The target is a T9SS type A sorting domain-containing protein from Empedobacter, possibly a single domain of it.

Target sequence: MCTFLITLPDSDLGVSEISKVDFEVYPNPTTDIINIKTKGKLSSSTLYNLNGEVVLKSTDSKINVKNLFKGIYVLRTLIDGKESTKKIIKN

Starting nanobody, numbered sequentially like the target: EVQLVESGGGLVQAGESLRLSCAASGSDFDTATPGWYRQPPGKQREGVAAINSDGYKQYAESVKGRFAISKANAKNTVYLQMNSLRPEDTAVYYCKVSDDYGDYWGQGTQVTVSS

In silico complex, binder last:
Amino acid sequence: MCTFLITLPDSDLGVSEISKVDFEVYPNPTTDIINIKTKGKLSSSTLYNLNGEVVLKSTDSKINVKNLFKGIYVLRTLIDGKESTKKIIKN
Amino acid sequence: EVQLVESGGGLVQAGESLRLSCAASGSDFDTATPGWYRQPPGKQREGVAAINSDGYKQYAESVKGRFAISKANAKNTVYLQMNSLRPEDTAVYYCKVSDDYGDYWGQGTQVTVSS
Repeated sequence: MCTFLITLPDSDLGVSEISKVDFEVYPNPTTDIINIKTKGKLSSSTLYNLNGEVVLKSTDSKINVKNLFKGIYVLRTLIDGKESTKKIIKN
Repeated sequence: EVQLVESGGGLVQAGESLRLSCAASGSDFDTATPGWYRQPPGKQREGVAAINSDGYKQYAESVKGRFAISKANAKNTVYLQMNSLRPEDTAVYYCKVSDDYGDYWGQGTQVTVSS
């Protein structure tokens, strides 16, 4: 059995909890929309293609992505003043 | 009902330019997100150019620097300017418009580029 004490983020006294903004993005993969679910205040969202070009900006928690081409994108969010990123797969 | 009518296709020689138009009716074009797709002979339909809801544009890599998408909201019309055309640009070109209620497609316009 593993030495379980070394793997718990909270045993690092909250560093991962403090440095991590809770949010979910669904569906992913997506065809039509991206929903951003968070307890914090979403101030902005930006989608980048893999060339680093902005393809969409929004302030809404529901983002229409119907016109994005099929591919992989990076979603950058600003939630409670903190930036986070997630990979988005558009089918 | 939303209807889309493409025009401006035709036969041109390689290196020439062509401008496609897509006129929309029954759609709020200010909030709609238009795009152009094409279906080359014997291949699946592929994305060419699109305008996202906040005005950002996206292009297929094969057309960057040669094609330009634009829209005129007062005319409910989206355009595709196609410069430096190549034989591989030969396809049926389709206008697409998306809104909150669905995706709408035109019937297509043929573009043929001869060498």

Nothing here was measured: all structures and effects on binding came from structure prediction.

The first design carried Y56G, in CDR2 of the binder, where the tyrosine had packed against target V54, V55 and K57. The edit was predicted to be neutral, and the starting design remained the current lead. Glycine only grazed V55, so in this pose the rest of the interface apparently held without the ring.

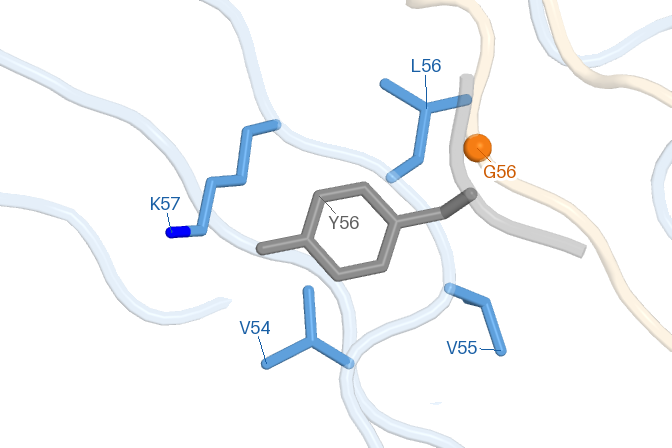
Y56G beside target V54, V55, L56 and K57, with the old side chain in gray, the new one in orange and target residues in blue. The close-ups each come from a single predicted structure, whose polar contacts are dashed; the text follows the consensus of the predictions, so the two can differ.

A50V enlarged a CDR2 alanine that rested against target N67 and F69. Predicted binding was about the same, and the edit was not kept. Valine touched the same residues, suggesting that the extra methyl groups fitted but added little.

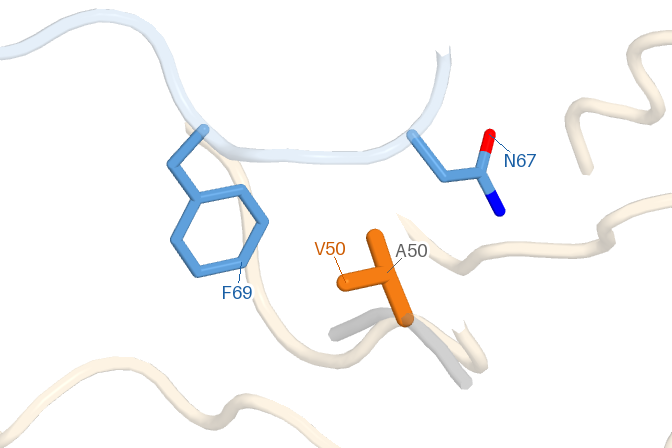
A50V with target N67 and F69.

S53P replaced a CDR2 serine that had no steady contact with the target. This design came out far ahead in the prediction and became the current lead. The proline made no steady contact either, but the interface rearranged. Binder Y37 now packed on target F69, while binder Q58 gained packing on target L68 and a hydrogen bond to the backbone of target N67. Binder T33 and P34 lost their backbone hydrogen bonds to N67, and binder A50 no longer packed on it. Proline restricts the backbone, so it may have held CDR2 in a shape that favored this arrangement.

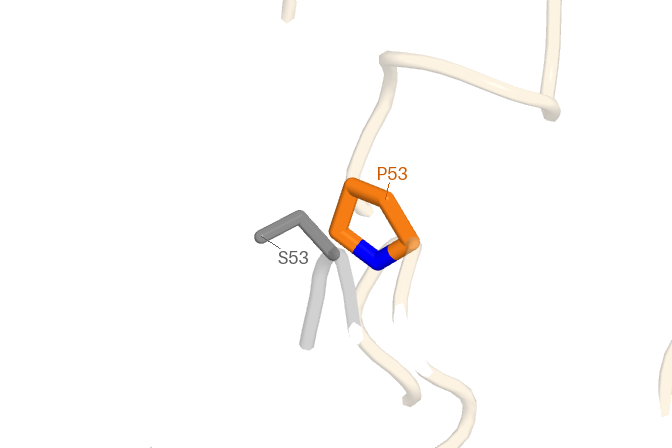
S53P, with the old binder laid onto the new pose and no target residue near enough to draw.

In CDR3, S98D put a carboxylate in place of a serine that hydrogen-bonded to target N67. Predicted binding was weaker. Aspartate kept the bond and also packed on N67, so lost contacts did not explain the result. The cost of partly burying a charge may have outweighed the added packing.

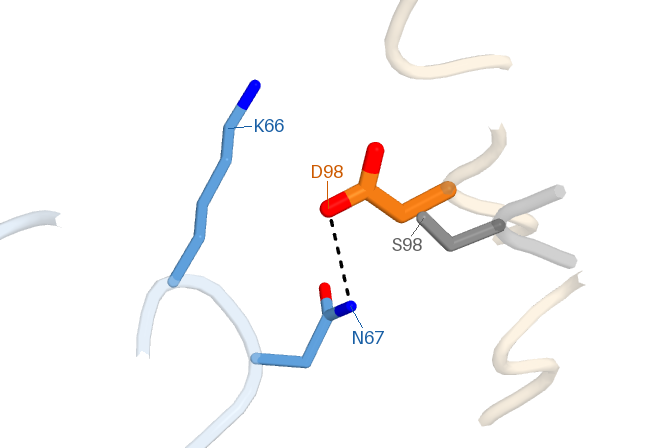
S98D with target K66 and N67.

Y56V exchanged the tyrosine lying across target V54, V55 and K57 for a short, branched residue. It was predicted to impair binding severely. Valine reached only V55. Since glycine had been tolerated before S53P, the rearranged interface may have depended more on the ring than the starting one had.

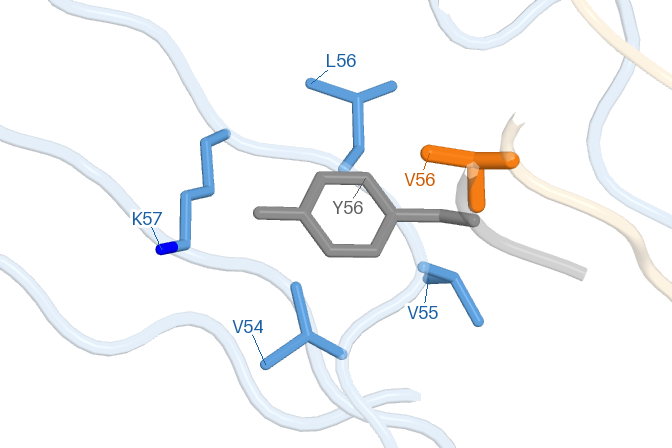
Y56V beside target V54, V55, L56 and K57.

Y56W offered the same target patch, V54, V55 and K57, a larger aromatic ring. The design fell far behind in the prediction, and the binder could not be placed with confidence. Aromatic character alone was evidently insufficient, perhaps because the indole did not match the space that tyrosine filled.

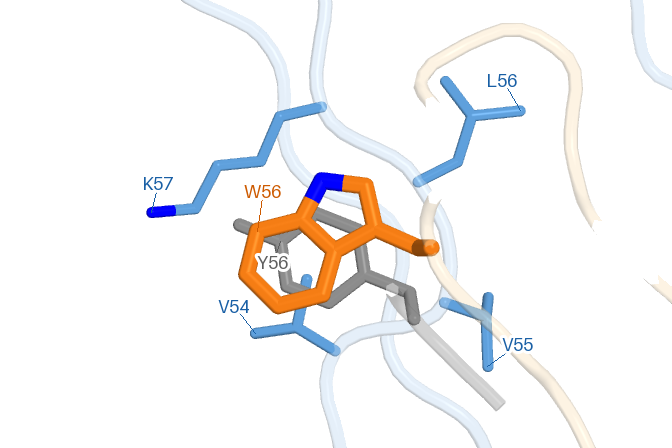
Y56W beside target V54, V55, L56 and K57.

The next design combined A50M, at the alanine packed on target F69, with K96S, at a CDR3 lysine that only brushed target N67. The pair was predicted to be strongly deleterious. No reliable binding pose emerged. Methionine could have crowded F69, but the two effects could not be separated.

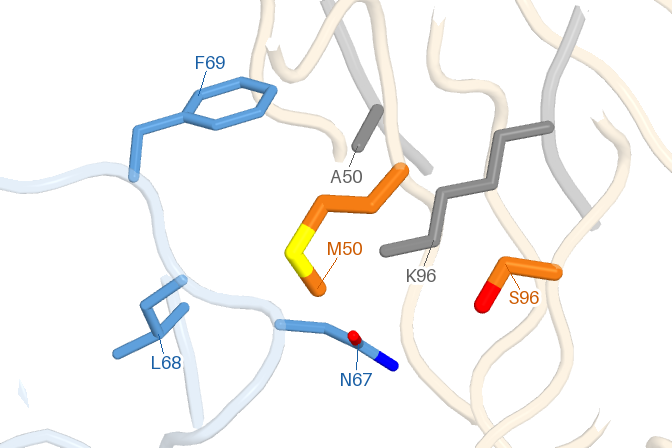
A50M and K96S with target N67, L68 and F69.

D103Q neutralized a CDR3 aspartate that formed a salt bridge with target K66. The edit was expected to hurt binding. Glutamine still packed on K66 but could not pair with its charge, which suggested that the charge mattered more than simple contact.

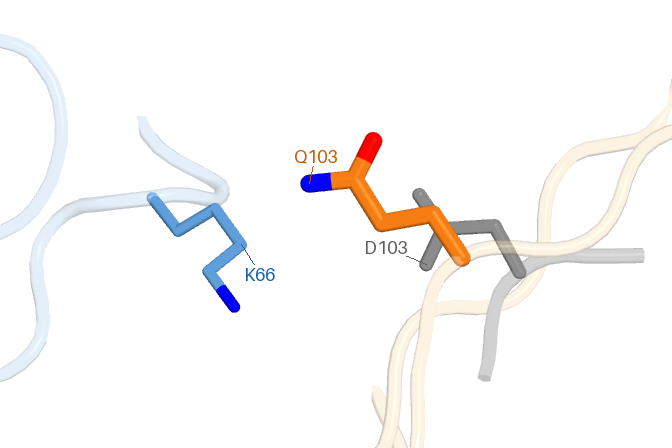
D103Q with target K66.

Y56D introduced a short acidic side chain where tyrosine had covered target V54, V55 and K57. Predicted binding was much weaker, and the model settled on no convincing complex. Any attraction to K57 apparently could not replace a ring lying on the valines and the lysine's hydrocarbon stem.

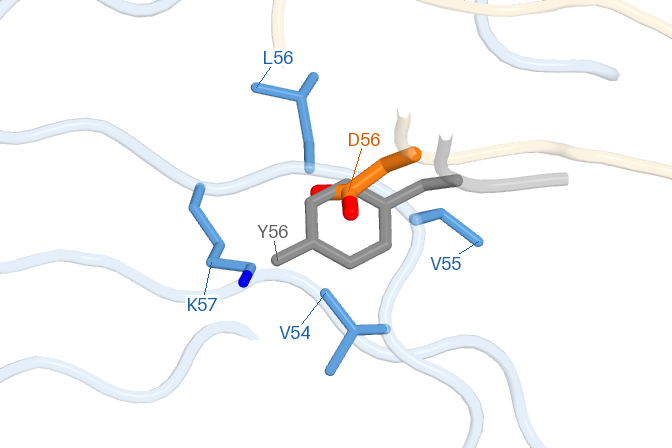
Y56D beside target V54, V55, L56 and K57.

A50W and Y56K together changed the alanine against target F69 and the tyrosine against target V54, V55 and K57. They were predicted to impair binding greatly, and the pose became uncertain. Tryptophan may have been too bulky, and lysine both removed the ring and put a like charge near target K57. Either edit could have been responsible.

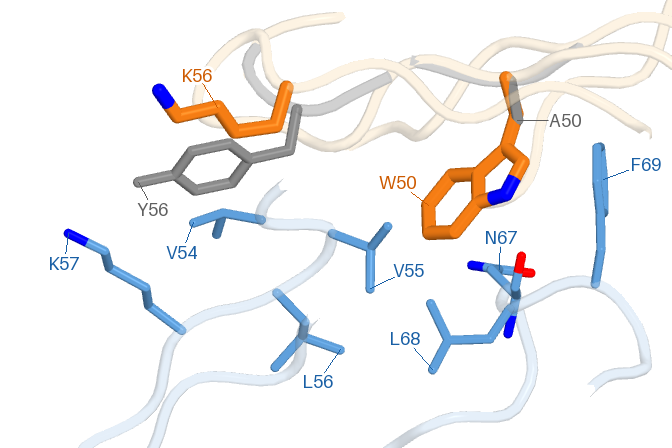
A50W and Y56K laid onto the current lead's pose, with target V54 to K57 and N67 to F69.

P53G and K57A both lay in the binder's CDR2, where the proline had no steady target contact and the lysine only skimmed target V55. This design came out far behind in the prediction. Glycine lightly touched target L56 and K57, and alanine made no lasting contact. Binder T33, P34 and I51 regained the starting design's backbone hydrogen bonds to target N67, while binder Q58 lost its bond to N67 and its packing on target L68. This return toward the starting arrangement fitted the idea that proline shaped the loop, although K57A may have contributed.

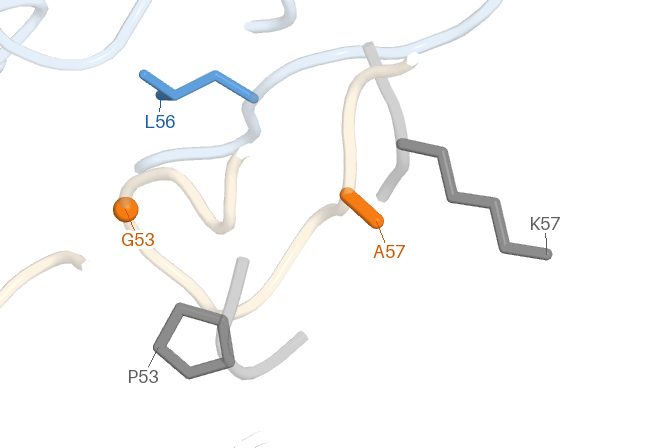
P53G and K57A with target L56.

A50I placed a larger branched residue at the alanine that packed on target F69. It was predicted to be deleterious. Isoleucine touched target N67 as well as F69, and binder N52 gained a hydrogen bond to the backbone of target V55, but binder Q58 lost its bond to the N67 backbone. Valine had been neutral in the starting pose, but this greater bulk probably disturbed the arrangement around Q58.

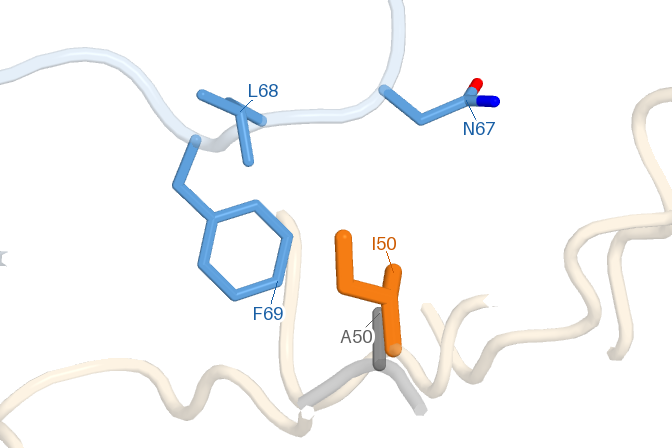
A50I with target N67, L68 and F69.

Y56F removed the hydroxyl from the ring on target V54, V55 and K57. It came with Q58A, which shortened the CDR2 glutamine that packed on target V55, L68 and F69 and hydrogen-bonded to the backbones of N67 and F69. Predicted binding was far weaker, with no dependable pose. Losing the glutamine's contacts seemed the likelier cause, but phenylalanine was never tried alone, so the hydroxyl's role stayed open.

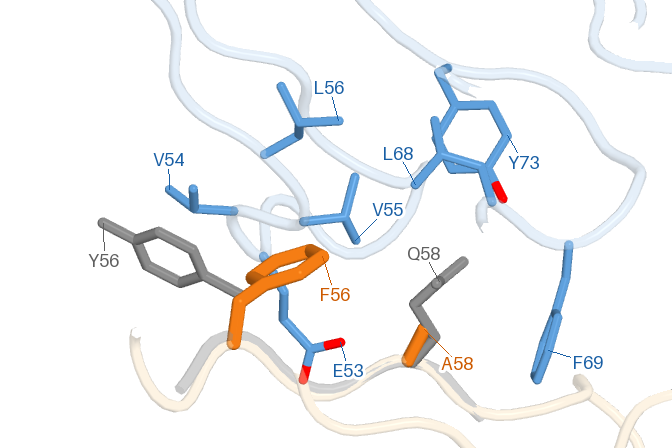
Y56F and Q58A laid onto the current lead's pose, with target E53 to L56, L68, F69 and Y73.

Q58M changed only that glutamine, with its packing on target V55, L68 and F69 and its bonds to the target backbone. The edit was expected to hurt badly. The binder had no well-defined position on the target. Methionine is similar in size and suits nonpolar neighbors but lacks the amide, so the hydrogen bonds were probably what the site needed.

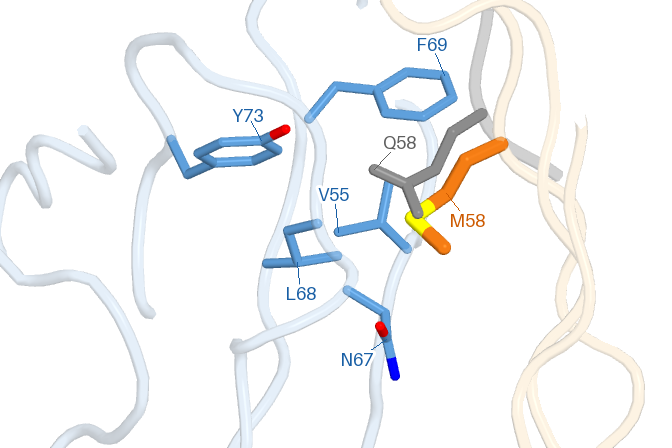
Q58M with target V55, N67, L68, F69 and Y73.

Y56P put a proline in place of the tyrosine on target V54, V55 and K57. It was predicted to be highly deleterious, leaving no trustworthy pose. Like the other single edits made here after S53P, it gave up the tyrosine's fit, and it may also have strained the backbone.

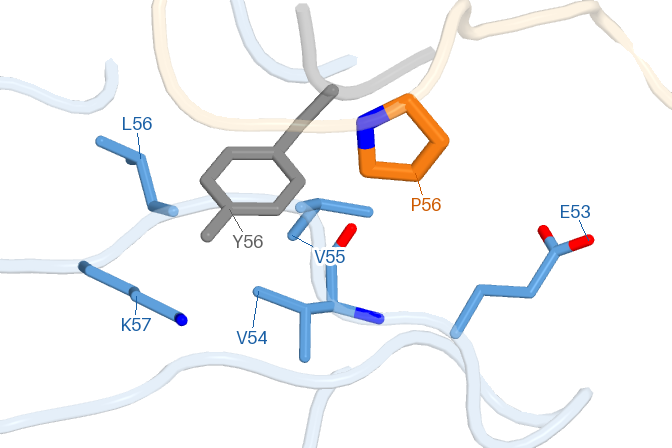
Y56P beside target E53, V54, V55, L56 and K57.

Another design paired Y56P, again removing the ring from target V54, V55 and K57, with K96R, at the lysine that brushed target N67. It finished far behind the current lead in the prediction. A pose did form, with arginine hydrogen-bonded to N67, but proline packed only on V55 and binder Q58 lost its packing on that valine. The new bond apparently could not offset those losses.

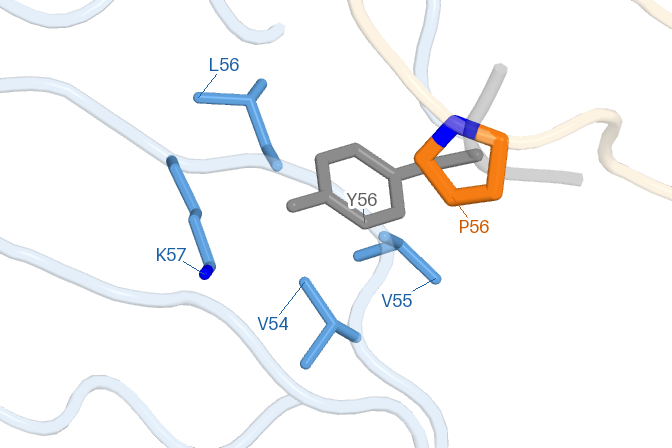
Y56P in the paired design, beside target V54, V55, L56 and K57.

D30R and T31K made CDR1 more positive at two positions that had no steady target contact. Predicted binding was stronger, and this design became the current lead. Neither new side chain touched the target steadily, so direct contacts did not explain the gain. Longer-range electrostatics or a change in loop shape may have been involved, and neither edit could be credited alone.

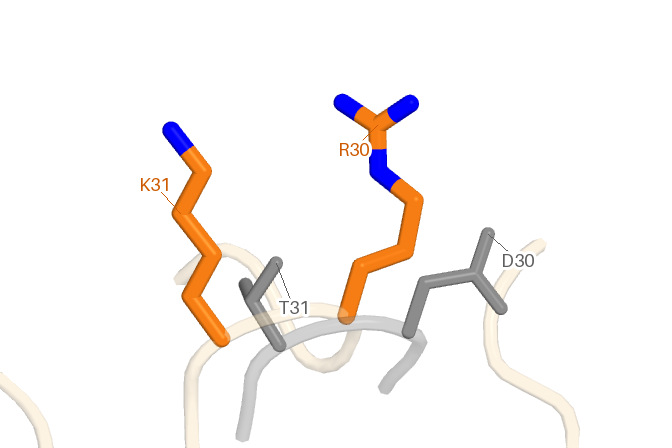
D30R and T31K, with no target residue near enough to draw.

The best design overall carried S53P, D30R and T31K. It came out far ahead of the start in the prediction, with a moderately confident interface.

Final sequence: EVQLVESGGGLVQAGESLRLSCAASGSDFRKATPGWYRQPPGKQREGVAAINPDGYKQYAESVKGRFAISKANAKNTVYLQMNSLRPEDTAVYYCKVSDDYGDYWGQGTQVTVSS

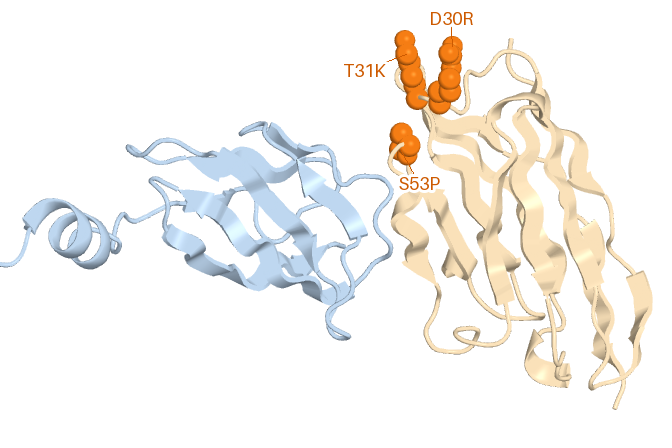
The final complex, with the target in pale blue, the binder in pale orange and side chains that differ from the start as orange spheres.

The predictions favored a binder that covered the target's strand around V55 and its loop from K66 to F69. The interface centered on two binder residues: a tyrosine at 56 lying across V54, V55 and K57, and a glutamine at 58 packing on V55, L68 and F69 while bonding to the loop's backbone. Target F69 was also met by binder Y37 and a small residue at 50, preferably alanine.

Around that core, the predictions favored an acidic residue at binder 103 for target K66 and a neutral serine at 98 for target K66 and N67. Binder E61 hydrogen-bonded to target N51, binder K64 formed a salt bridge with target E53, and binder T33 packed on target N67, but none of these was varied. Away from direct contact, proline at 53 and the basic pair at 30 and 31 were favored. With that proline in place, the predictions argued against replacing Y56, losing the amide at 58, adding bulk at 50, putting an acid at 98 or neutralizing D103.